# Reading a nanobody's interface with TnsA

The target is a TnsA endonuclease N-terminal domain-containing protein from Methylophaga, possibly a single domain of it: MSEPARSIHKKGRKNVIGSFMSAKMQVLVEWESQIERDFMYYLEFDDDVRGYTSQPIRYRYTREDKYKYHFPDFEIFRYSTPKRKFVEIKPLHVTKKTEFIEKTAAIKAQMHTDGFDYSVVTDSQ

The starting binder is a nanobody: QVQLQESGGGLVQAGGSLRLSCTTSGLSSSNYVHSWFRQAPGEEREFVGAINWDDGRTDYADSVKGRFTISRDNAKNTFYLQMNSLKTEDTAVYYCAATFSLYWRRPERYDYWGQGTQVTVSS

Predicted structure:
């Protein structure tokens, strides 16, 4: 029953492939890609992960002197640090595109000034 | 160094109105959601309403919708809870809070809390 109070949702075809009951999130979680599934399993079995949540924030950042909004896929809560960490899930080939690299750099820079950690999780292919 | 301070609580007759204020300092990002919660004795903290600092969009619990209004004054770093048509069940300690989360109805997702102000609604 862990839904955001205001859900912002990328519209496209919903391709739920599978689900599992997350002990840490205490809800049935659906996944739409193998990368997402594998990442959530990793979080579920990592003893340092207290919990994780999907669609945690709407993040305003500046790029080319304009405000832009980004919605990270996950936030990770750890016992070992109070530092907030946000994660984007992307296939490896997408991460090599110039637009993605520049967008990611802008988000990381803004997040660093806010005291947040930001990373991109990919498949290893 | 982040501080939130409520003011404006007190005793009021049922059917009356009261306005609470929350003054904030040390919050450096416009990405915060600012909220009001309340807690009656022996009960859990209950969501009342929230405002997104950057665009002013609001969200209210069903129990107060239509009676309570949240607004903000960016120049004063203050947001308000206007409470109209008060009922005895509105009696509680009211807390302002701030979070950097889309899960703003959940008190466990809040980073910063005020000390609380008492509102008592007499019949």
């Amino acid at each position: 029953m862990s839904e955001p109070a205001r859900s912002i949702h990328k519209k496209g075809r919903k391709n739920v492939i599978g689900s599992f009951m997350s002990a840490k999130m205490q809800v049935l979680v659906e996944w739409e890609s193998q990368i997402e599934r594998d990442f959530m399993y990793y979080l579920e079995f990592d003893d340092d992960v207290r919990g994780y949540t999907s669609q945690p924030i709407r993040y305003r950042y500046t790029r080319e002197d304009k405000y832009k909004y980004h919605f990270p896929d996950f936030e990770i809560f750890r016992y070992s640090t109070p530092k907030r960490k946000f994660v984007e899930i992307k296939p490896l080939h997408v991460t090599k595109k110039t637009e993605f690299i520049e967008k990611t750099a802008a988000i990381k820079a803004q997040m660093h000034t806010d005291g947040f950690d930001y990373s991109v999780v990919t498949d290893s292919q | 160094q982040v501080q939130l301070q409520e003011s404006g609580g007190g005793l009021v007759q049922a059917g009356g109105s009261l306005r609470l204020s929350c003054t904030t300092s040390g919050l450096s990002s416009s990405n915060y959601v600012h909220s009001w919660f309340r807690q009656a004795p022996g009960e859990e903290r209950e969501f009342v309403g929230a405002i997104n600092w950057d665009d002013g969009r609001t969200d209210y619990a069903d129990s107060v919708k239509g009676r309570f209004t949240i607004s903000r004054d960016n120049a004063k770093n203050t947001f308000y809870l206007q409470m109209n048509s008060l009922k005895t069940e509105d009696t509680a300690v009211y807390y302002c809070a701030a979070t950097f989360s889309l899960y703003w109805r959940r008190p466990e997702r809040y980073d910063y809390w005020g000390q609380g102000t008492q509102v008592t609604v007499s019949s």

Numbering runs sequentially along each chain, with no antibody scheme. The binder's CDR1 and CDR2 loops face target Arg60 and Arg58. Its CDR3 lies against the target's N-terminal loop and the stretch from Thr53 to Ile57, and reaches Arg84 and Phe116.

All structures here are computer predictions, and every outcome is calculated from their interfaces, with nothing measured. Each mutant is built on and compared with the template, the best design so far.

## CDR3 and the target's N-terminal loop

What does p.Leu102Val/p.Arg106Thr do to the starting design?

Prediction: It is expected to hurt badly. In the template, Leu102 rests on target Pro56 and Ile57 while its backbone hydrogen-bonds to Ala5 and Pro56, and Arg106 bonds to target Ser2. Both replacements are shorter and branch near the backbone, which may spoil the fit, but the mutant has no reliable pose to inspect.

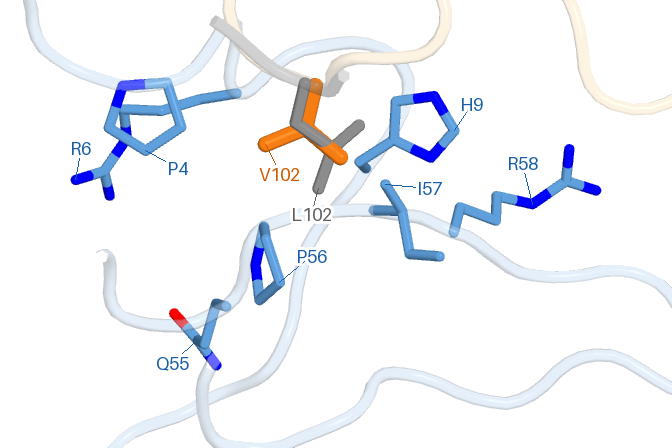
The p.Leu102Val edit near target Pro56 and Ile57, with the old side chain gray, the new one orange and target residues blue. These views use one predicted model apiece and draw its polar contacts as dashes; only those that persist from model to model count as bonds in the text.

How does p.Trp104Tyr/p.Asp111Ser compare?

Prediction: It is expected to bind about as well, and the template stays. Tyr104 keeps tryptophan's contact with target Ala5, adding Ile8 and a hydrogen bond to Ser7. Binder Asn52 also meets target His9. However, Ser111 gives up the salt bridge to target Arg84, and binder Arg109 loses its bond to Thr53. Gains and losses may cancel.

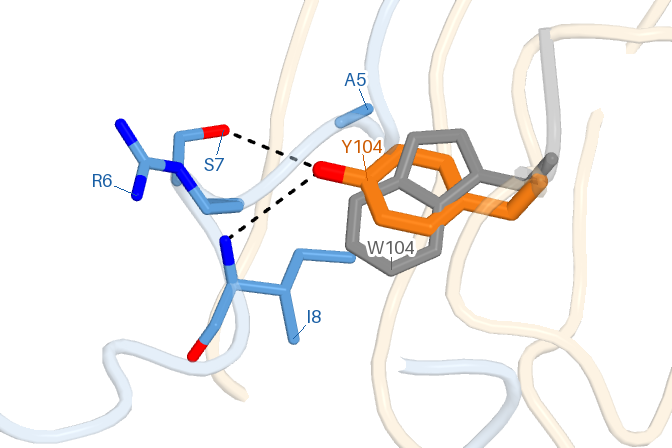
The p.Trp104Tyr edit beside target Ala5, Ser7 and Ile8.

## The Arg58 and Arg60 patch and the neighboring strand

In CDR2, what follows from p.Asp54Tyr/p.Thr58Glu?

Prediction: The calculation strongly disfavors it. Binder Asp54 forms a salt bridge with target Arg58, which a neutral tyrosine cannot replace. Binder Thr58 has no stable contact to lose, so the missing charge at 54 is the likelier cause, though the mutant's placement is uncertain.

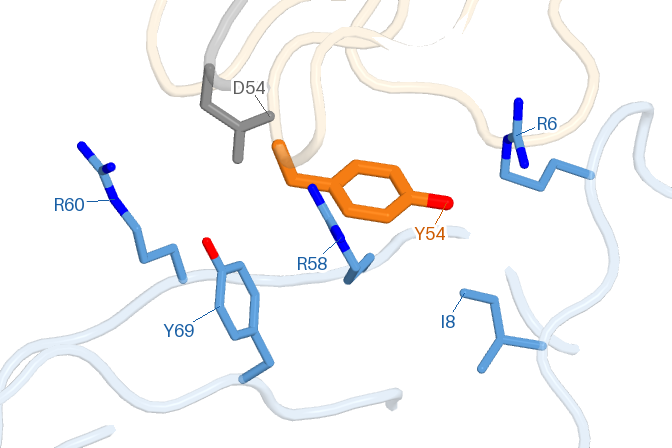
The p.Asp54Tyr edit, overlaid on the template's pose, near target Arg58 and Tyr69.

What about p.Ser30Gly/p.Tyr103Asn, spanning CDR1 and CDR3?

Prediction: This is a poorer predicted binder, with no dependable pose. Glycine lacks the hydroxyl that Ser30 offers target Arg60. Tyr103 lies against target Glu3, Pro4 and Thr53 and bonds to the Ser54 backbone, a span that asparagine is probably too small to cover.

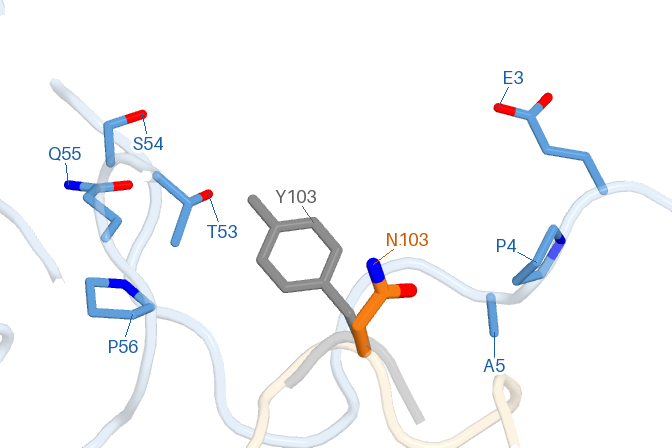
The p.Tyr103Asn edit among target Glu3, Pro4, Thr53 and Ser54.

Where does p.Asp54Asn/p.Tyr103Met stand?

Prediction: It is predicted to bind much worse. Asparagine keeps aspartate's shape but drops the charge that pairs with target Arg58. Methionine is hydrophobic, yet lacks tyrosine's flat ring and the hydroxyl suited to target Ser54. Either loss could explain why no clear pose emerges.

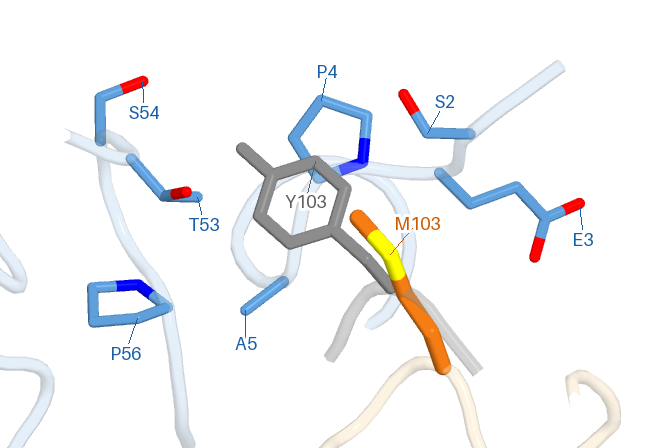
The p.Tyr103Met edit near target Pro4, Thr53 and Ser54.

## CDR3 and the surface around target Pro56

How does the calculation treat p.Leu102Thr/p.Trp104Tyr?

Prediction: The mutant is disfavored, and its position on the target is unresolved. Tyr104 was tolerated in an earlier pairing, so suspicion falls on Thr102. Like valine, threonine branches close to the backbone, which may disturb the main-chain bonds to target Ala5 and Pro56.

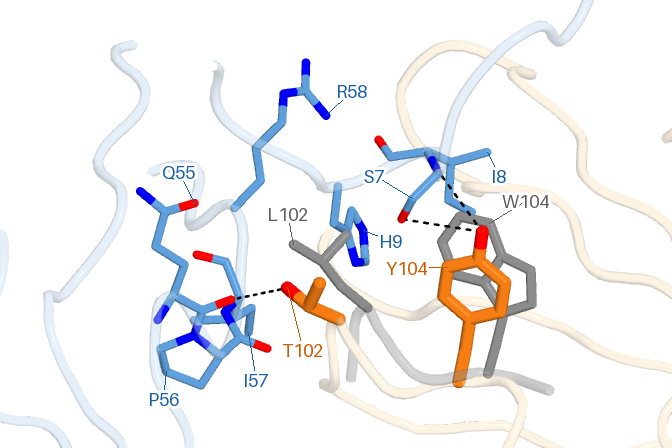
The p.Leu102Thr/p.Trp104Tyr edits with target Ile8, Pro56 and Ile57.

What happens with p.Ser101Trp/p.Trp104Glu?

Prediction: The result is a far poorer predicted binder. Ser101 only grazes target Pro56, Ile57 and Arg84, but that need not mean there is room for tryptophan. Glu104 puts a charge where a ring covered target Ala5. Crowding and lost packing are both plausible, and no trustworthy pose distinguishes them.

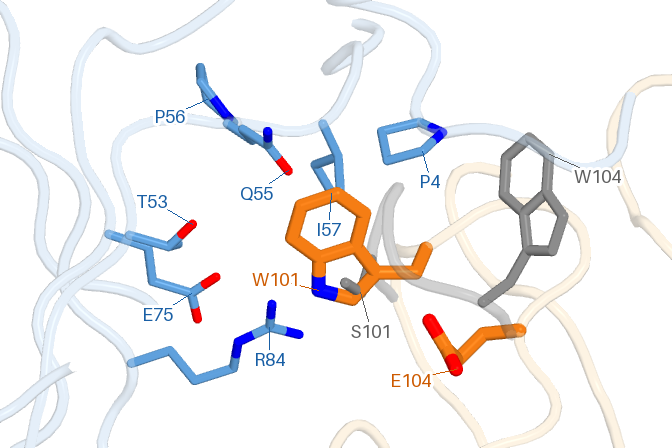
The p.Ser101Trp/p.Trp104Glu edits with target Pro4, Pro56, Ile57 and Arg84.

## CDR2 and the flanks of CDR3

What is the effect of p.Asp54Phe/p.Arg57Tyr?

Prediction: It is expected to hurt. Tyr57 removes a positive charge that sits close to target Arg58, which should ease repulsion. But Phe54 cannot make aspartate's salt bridge to that same arginine, and this may outweigh any relief. The modelled placement is too uncertain to tell.

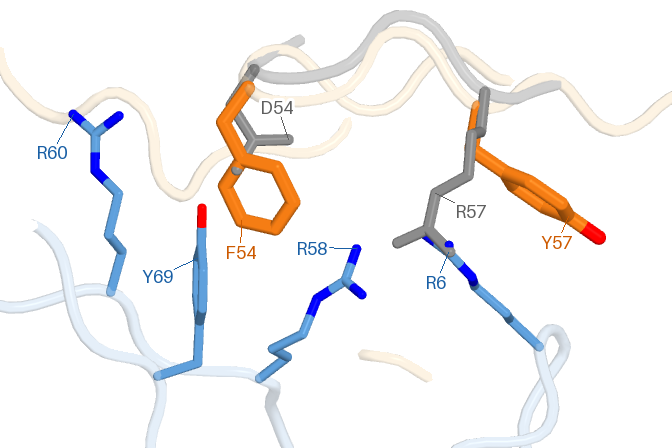
The p.Asp54Phe/p.Arg57Tyr edits near target Arg6 and Arg58.

How does p.Phe100Tyr/p.Ser101Gly fare?

Prediction: It is heavily disfavored by the calculation. Phe100 leans on target Phe116 and bonds through its backbone to Arg84. An added hydroxyl may sit poorly there, while glycine at 101 could loosen the loop. Without a settled pose, both remain guesses.

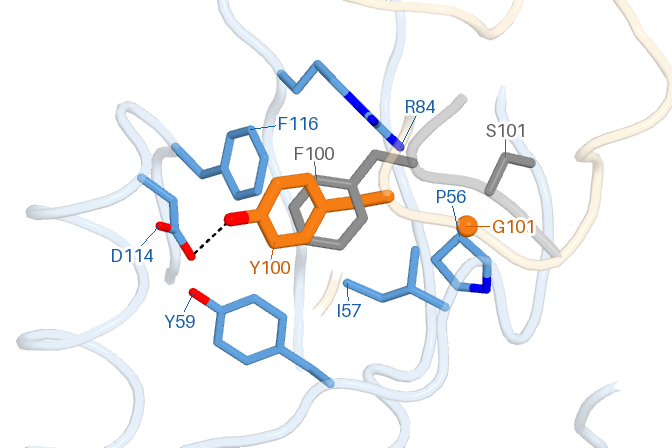
The p.Phe100Tyr/p.Ser101Gly edits near target Ile57, Arg84 and Phe116.

Further along CDR3, what does p.Arg106Val/p.Arg109Asn bring?

Prediction: The mutant is predicted to bind worse and lacks a convincing pose. The arginines hydrogen-bond to target Ser2 and Thr53, respectively. The Thr53 bond vanished earlier without net cost, so valine's inability to bond to Ser2 through its side chain may matter more.

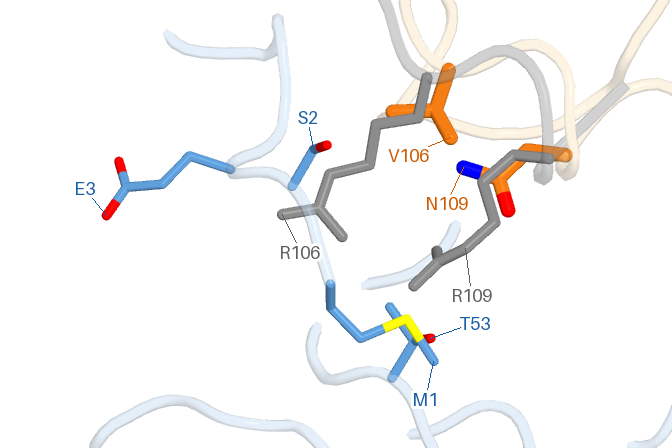
The p.Arg106Val/p.Arg109Asn edits beside target Ser2 and Thr53.

## Charges around target Arg58

What comes of p.Asp54Glu/p.Asp55Asn?

Prediction: Binding is expected to be much worse, and the mutant finds no firm placement. Both aspartates form salt bridges with target Arg58. Glu54 keeps the charge but holds it farther out, while Asn55 keeps the shape without the charge. The site may need both reach and charge to match.

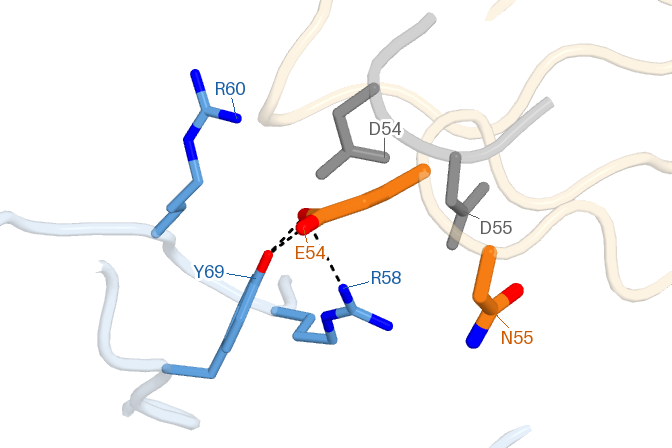
The p.Asp54Glu/p.Asp55Asn edits facing target Arg58, Arg60 and Tyr69.

And p.Asp54Arg/p.Arg109Ser?

Prediction: The calculation disfavors it by a wide margin. Arg54 brings a positive charge to where aspartate paired with target Arg58, and Ser109 is probably too short to reach target Thr53. Repulsion is the natural suspect, although no reliable pose confirms it.

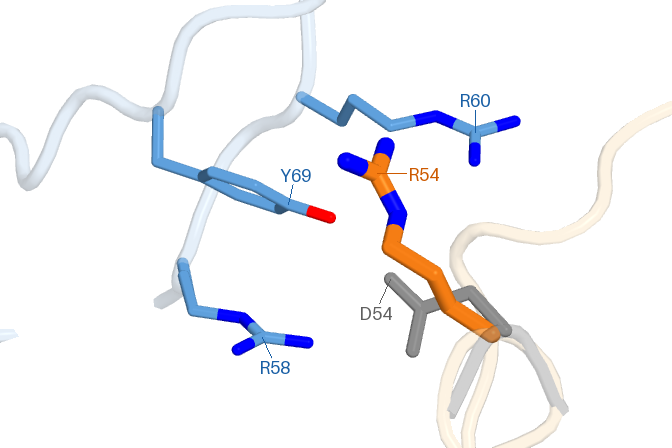
The p.Asp54Arg edit, overlaid on the template's pose, near target Arg58 and Arg60.

What does p.Arg57Phe/p.Arg106Glu do?

Prediction: It is a far better predicted binder and becomes the template, carrying both edits forward. Phe57 removes the like charge near target Arg58 and packs against target Arg6. That arginine also gains a hydrogen bond from binder Asn52 and a salt bridge from Asp55. Glu106 retains the bond to target Ser2, and binder Leu102 now touches Pro4. Giving Arg6 a ring and an acid to settle against plausibly helps, but the two edits' shares cannot be separated.

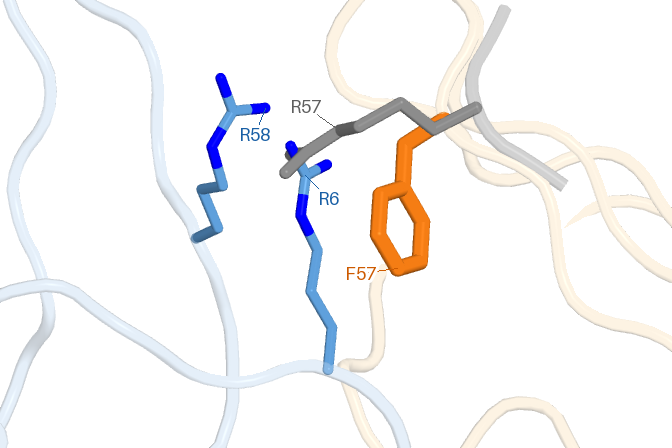
The p.Arg57Phe edit beside target Arg6 and Arg58.

## CDR1 and the center of CDR3

On this template, how does p.Ser30Tyr/p.Trp104Ile perform?

Prediction: It is predicted to bind worse. Tyr30 lies against target Arg60 without serine's hydrogen bond. Ile104 keeps target Ala5 but loses Arg6, which Trp104 touches in this template. Binder Asn52, Asp55 and Phe57 also let go of Arg6, with Phe57 shifting to target Ser7 and Ile8. Tryptophan's broad ring may help hold that arginine in place.

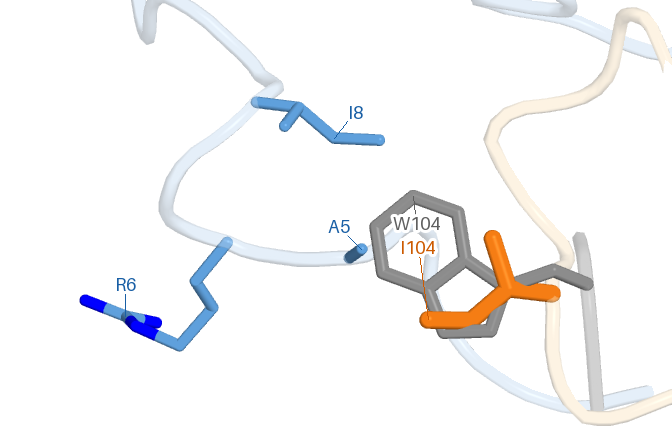
The p.Trp104Ile edit near target Ala5, Arg6 and Ile8.

Within CDR1, what results from p.Ser30Pro/p.Asn31Pro?

Prediction: These edits are expected to hurt greatly, and the pose becomes uncertain. Ser30 bonds to target Arg60, while Asn31 bonds to its backbone and packs against it and Tyr59. Proline offers no hydrogen-bond donor, and consecutive prolines probably reshape the loop.

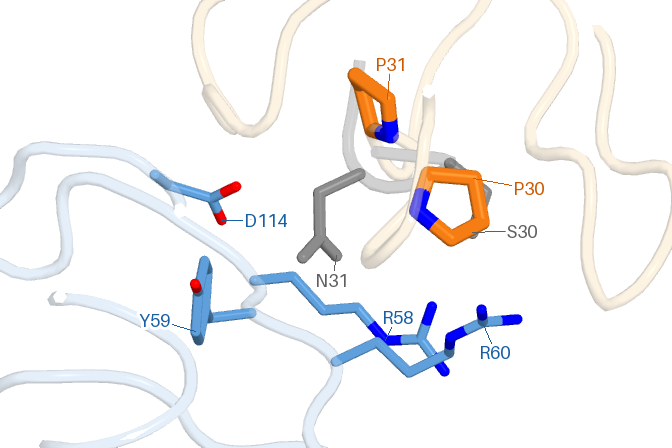
The p.Ser30Pro/p.Asn31Pro edits near target Tyr59 and Arg60.

Back in CDR3, what about p.Phe100Met/p.Leu102Asn?

Prediction: The calculation favors it, and both edits enter the template. Met100 preserves phenylalanine's packing on target Asp114 and Phe116 and its backbone bond to Arg84. Asn102 keeps the main-chain bonds to target Ala5 and Pro56. It gives up leucine's packing on Pro4, Ile57 and Arg58, but touches Arg6 and bonds to the backbones of Arg6 and Gln55. An amide suits such exposed backbone groups and may explain the gain, though neither edit is tested alone.

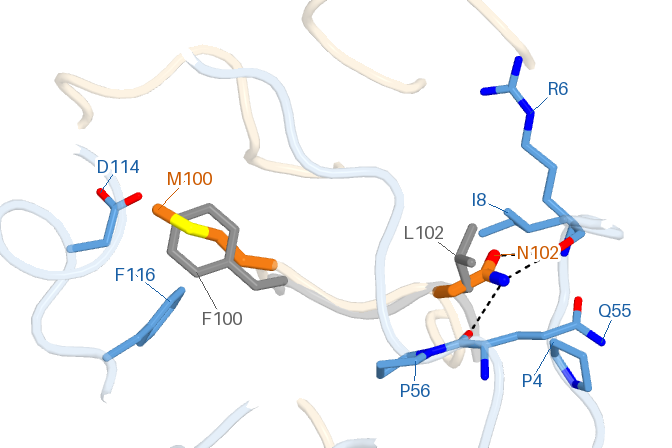
The p.Phe100Met/p.Leu102Asn edits among target Arg6, Gln55, Pro56 and Phe116.

How does p.Asn31Asp/p.Tyr103Val measure up?

Prediction: It is a much poorer predicted binder, with no secure placement. Asp31 might seem suited to target Arg60, but Asn31 bonds to that residue's backbone, and aspartate cannot donate as an amide can. Val103 lacks the ring and hydroxyl that span target Ser2, Glu3, Pro4, Thr53 and Ser54.

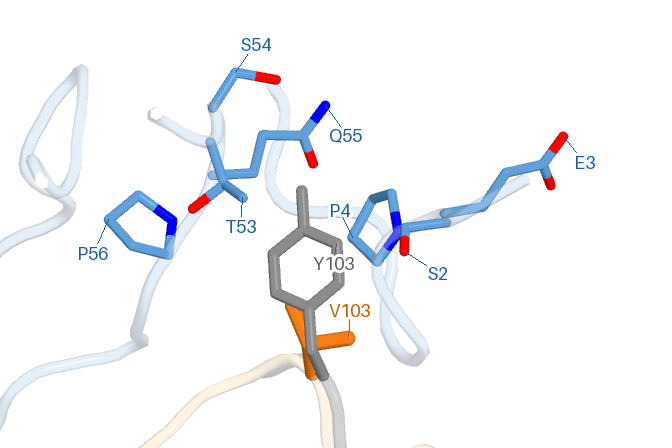
The p.Tyr103Val edit, overlaid on the template's pose, near target Pro4, Thr53 and Ser54.

What is the outcome of p.Ser30Pro/p.Asn102Lys?

Prediction: It is predicted to bind far worse. Pro30 touches target Arg60 but loses the hydrogen bond. Lys102 keeps the bonds to target Ala5, Gln55 and Pro56, yet loses Arg6 and Ile8, and binder Asn52 also releases Arg6. A positive side chain may be unwelcome near that arginine. New contacts from binder Ser29 to target Asp114 and binder Arg105 to target Ala5 apparently do not compensate.

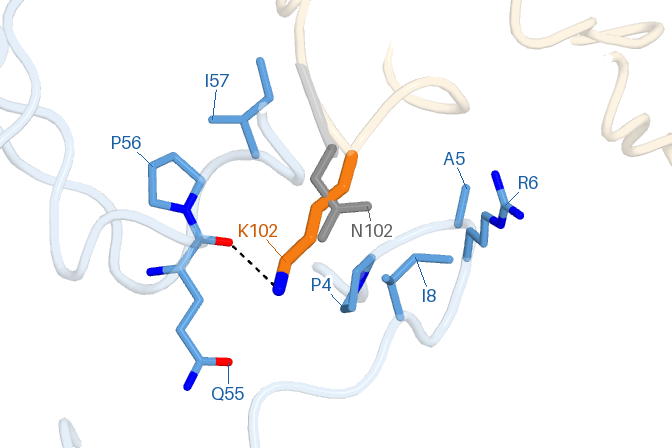
The p.Asn102Lys edit among target Arg6, Ile8, Gln55 and Pro56.

## The whole interface

The best design carries p.Arg57Phe/p.Phe100Met/p.Leu102Asn/p.Arg106Glu. It is predicted to bind far better than the start, with a confidently modelled interface.

Its sequence is: QVQLQESGGGLVQAGGSLRLSCTTSGLSSSNYVHSWFRQAPGEEREFVGAINWDDGFTDYADSVKGRFTISRDNAKNTFYLQMNSLKTEDTAVYYCAATMSNYWREPERYDYWGQGTQVTVSS

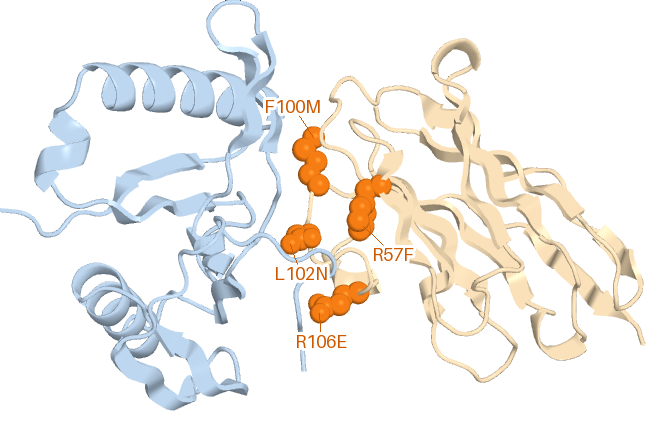
The whole final complex, with the target pale blue, the binder pale orange and side chains that differ from the start as orange spheres.

Because the edits come in pairs, each preference is an inference. The predictions favor a binder that accommodates the target's arginines. In CDR2, Asp54 and Asp55 pair with target Arg58, while Asn52, Asp55 and the ring of Phe57 gather around target Arg6. In CDR1, small hydrogen-bonding side chains, Ser30 and Asn31, suit target Arg60.

In CDR3, the predictions favor hydrophobic Met100 against target Phe116, a small serine at 101, and an amide at 102 that bonds to the target's backbone. They also favor Tyr103 between target Pro4 and the Thr53 strand, an aromatic ring at 104 over Ala5, and a long polar side chain such as Glu106 reaching Ser2.

The calculation disfavors every mutant that replaces Ser30, Asp54 or Tyr103. It also argues against prolines in CDR1, valine or threonine at 102, and positive charges at binder positions 54, 57 and 102, close to target Arg6 and Arg58.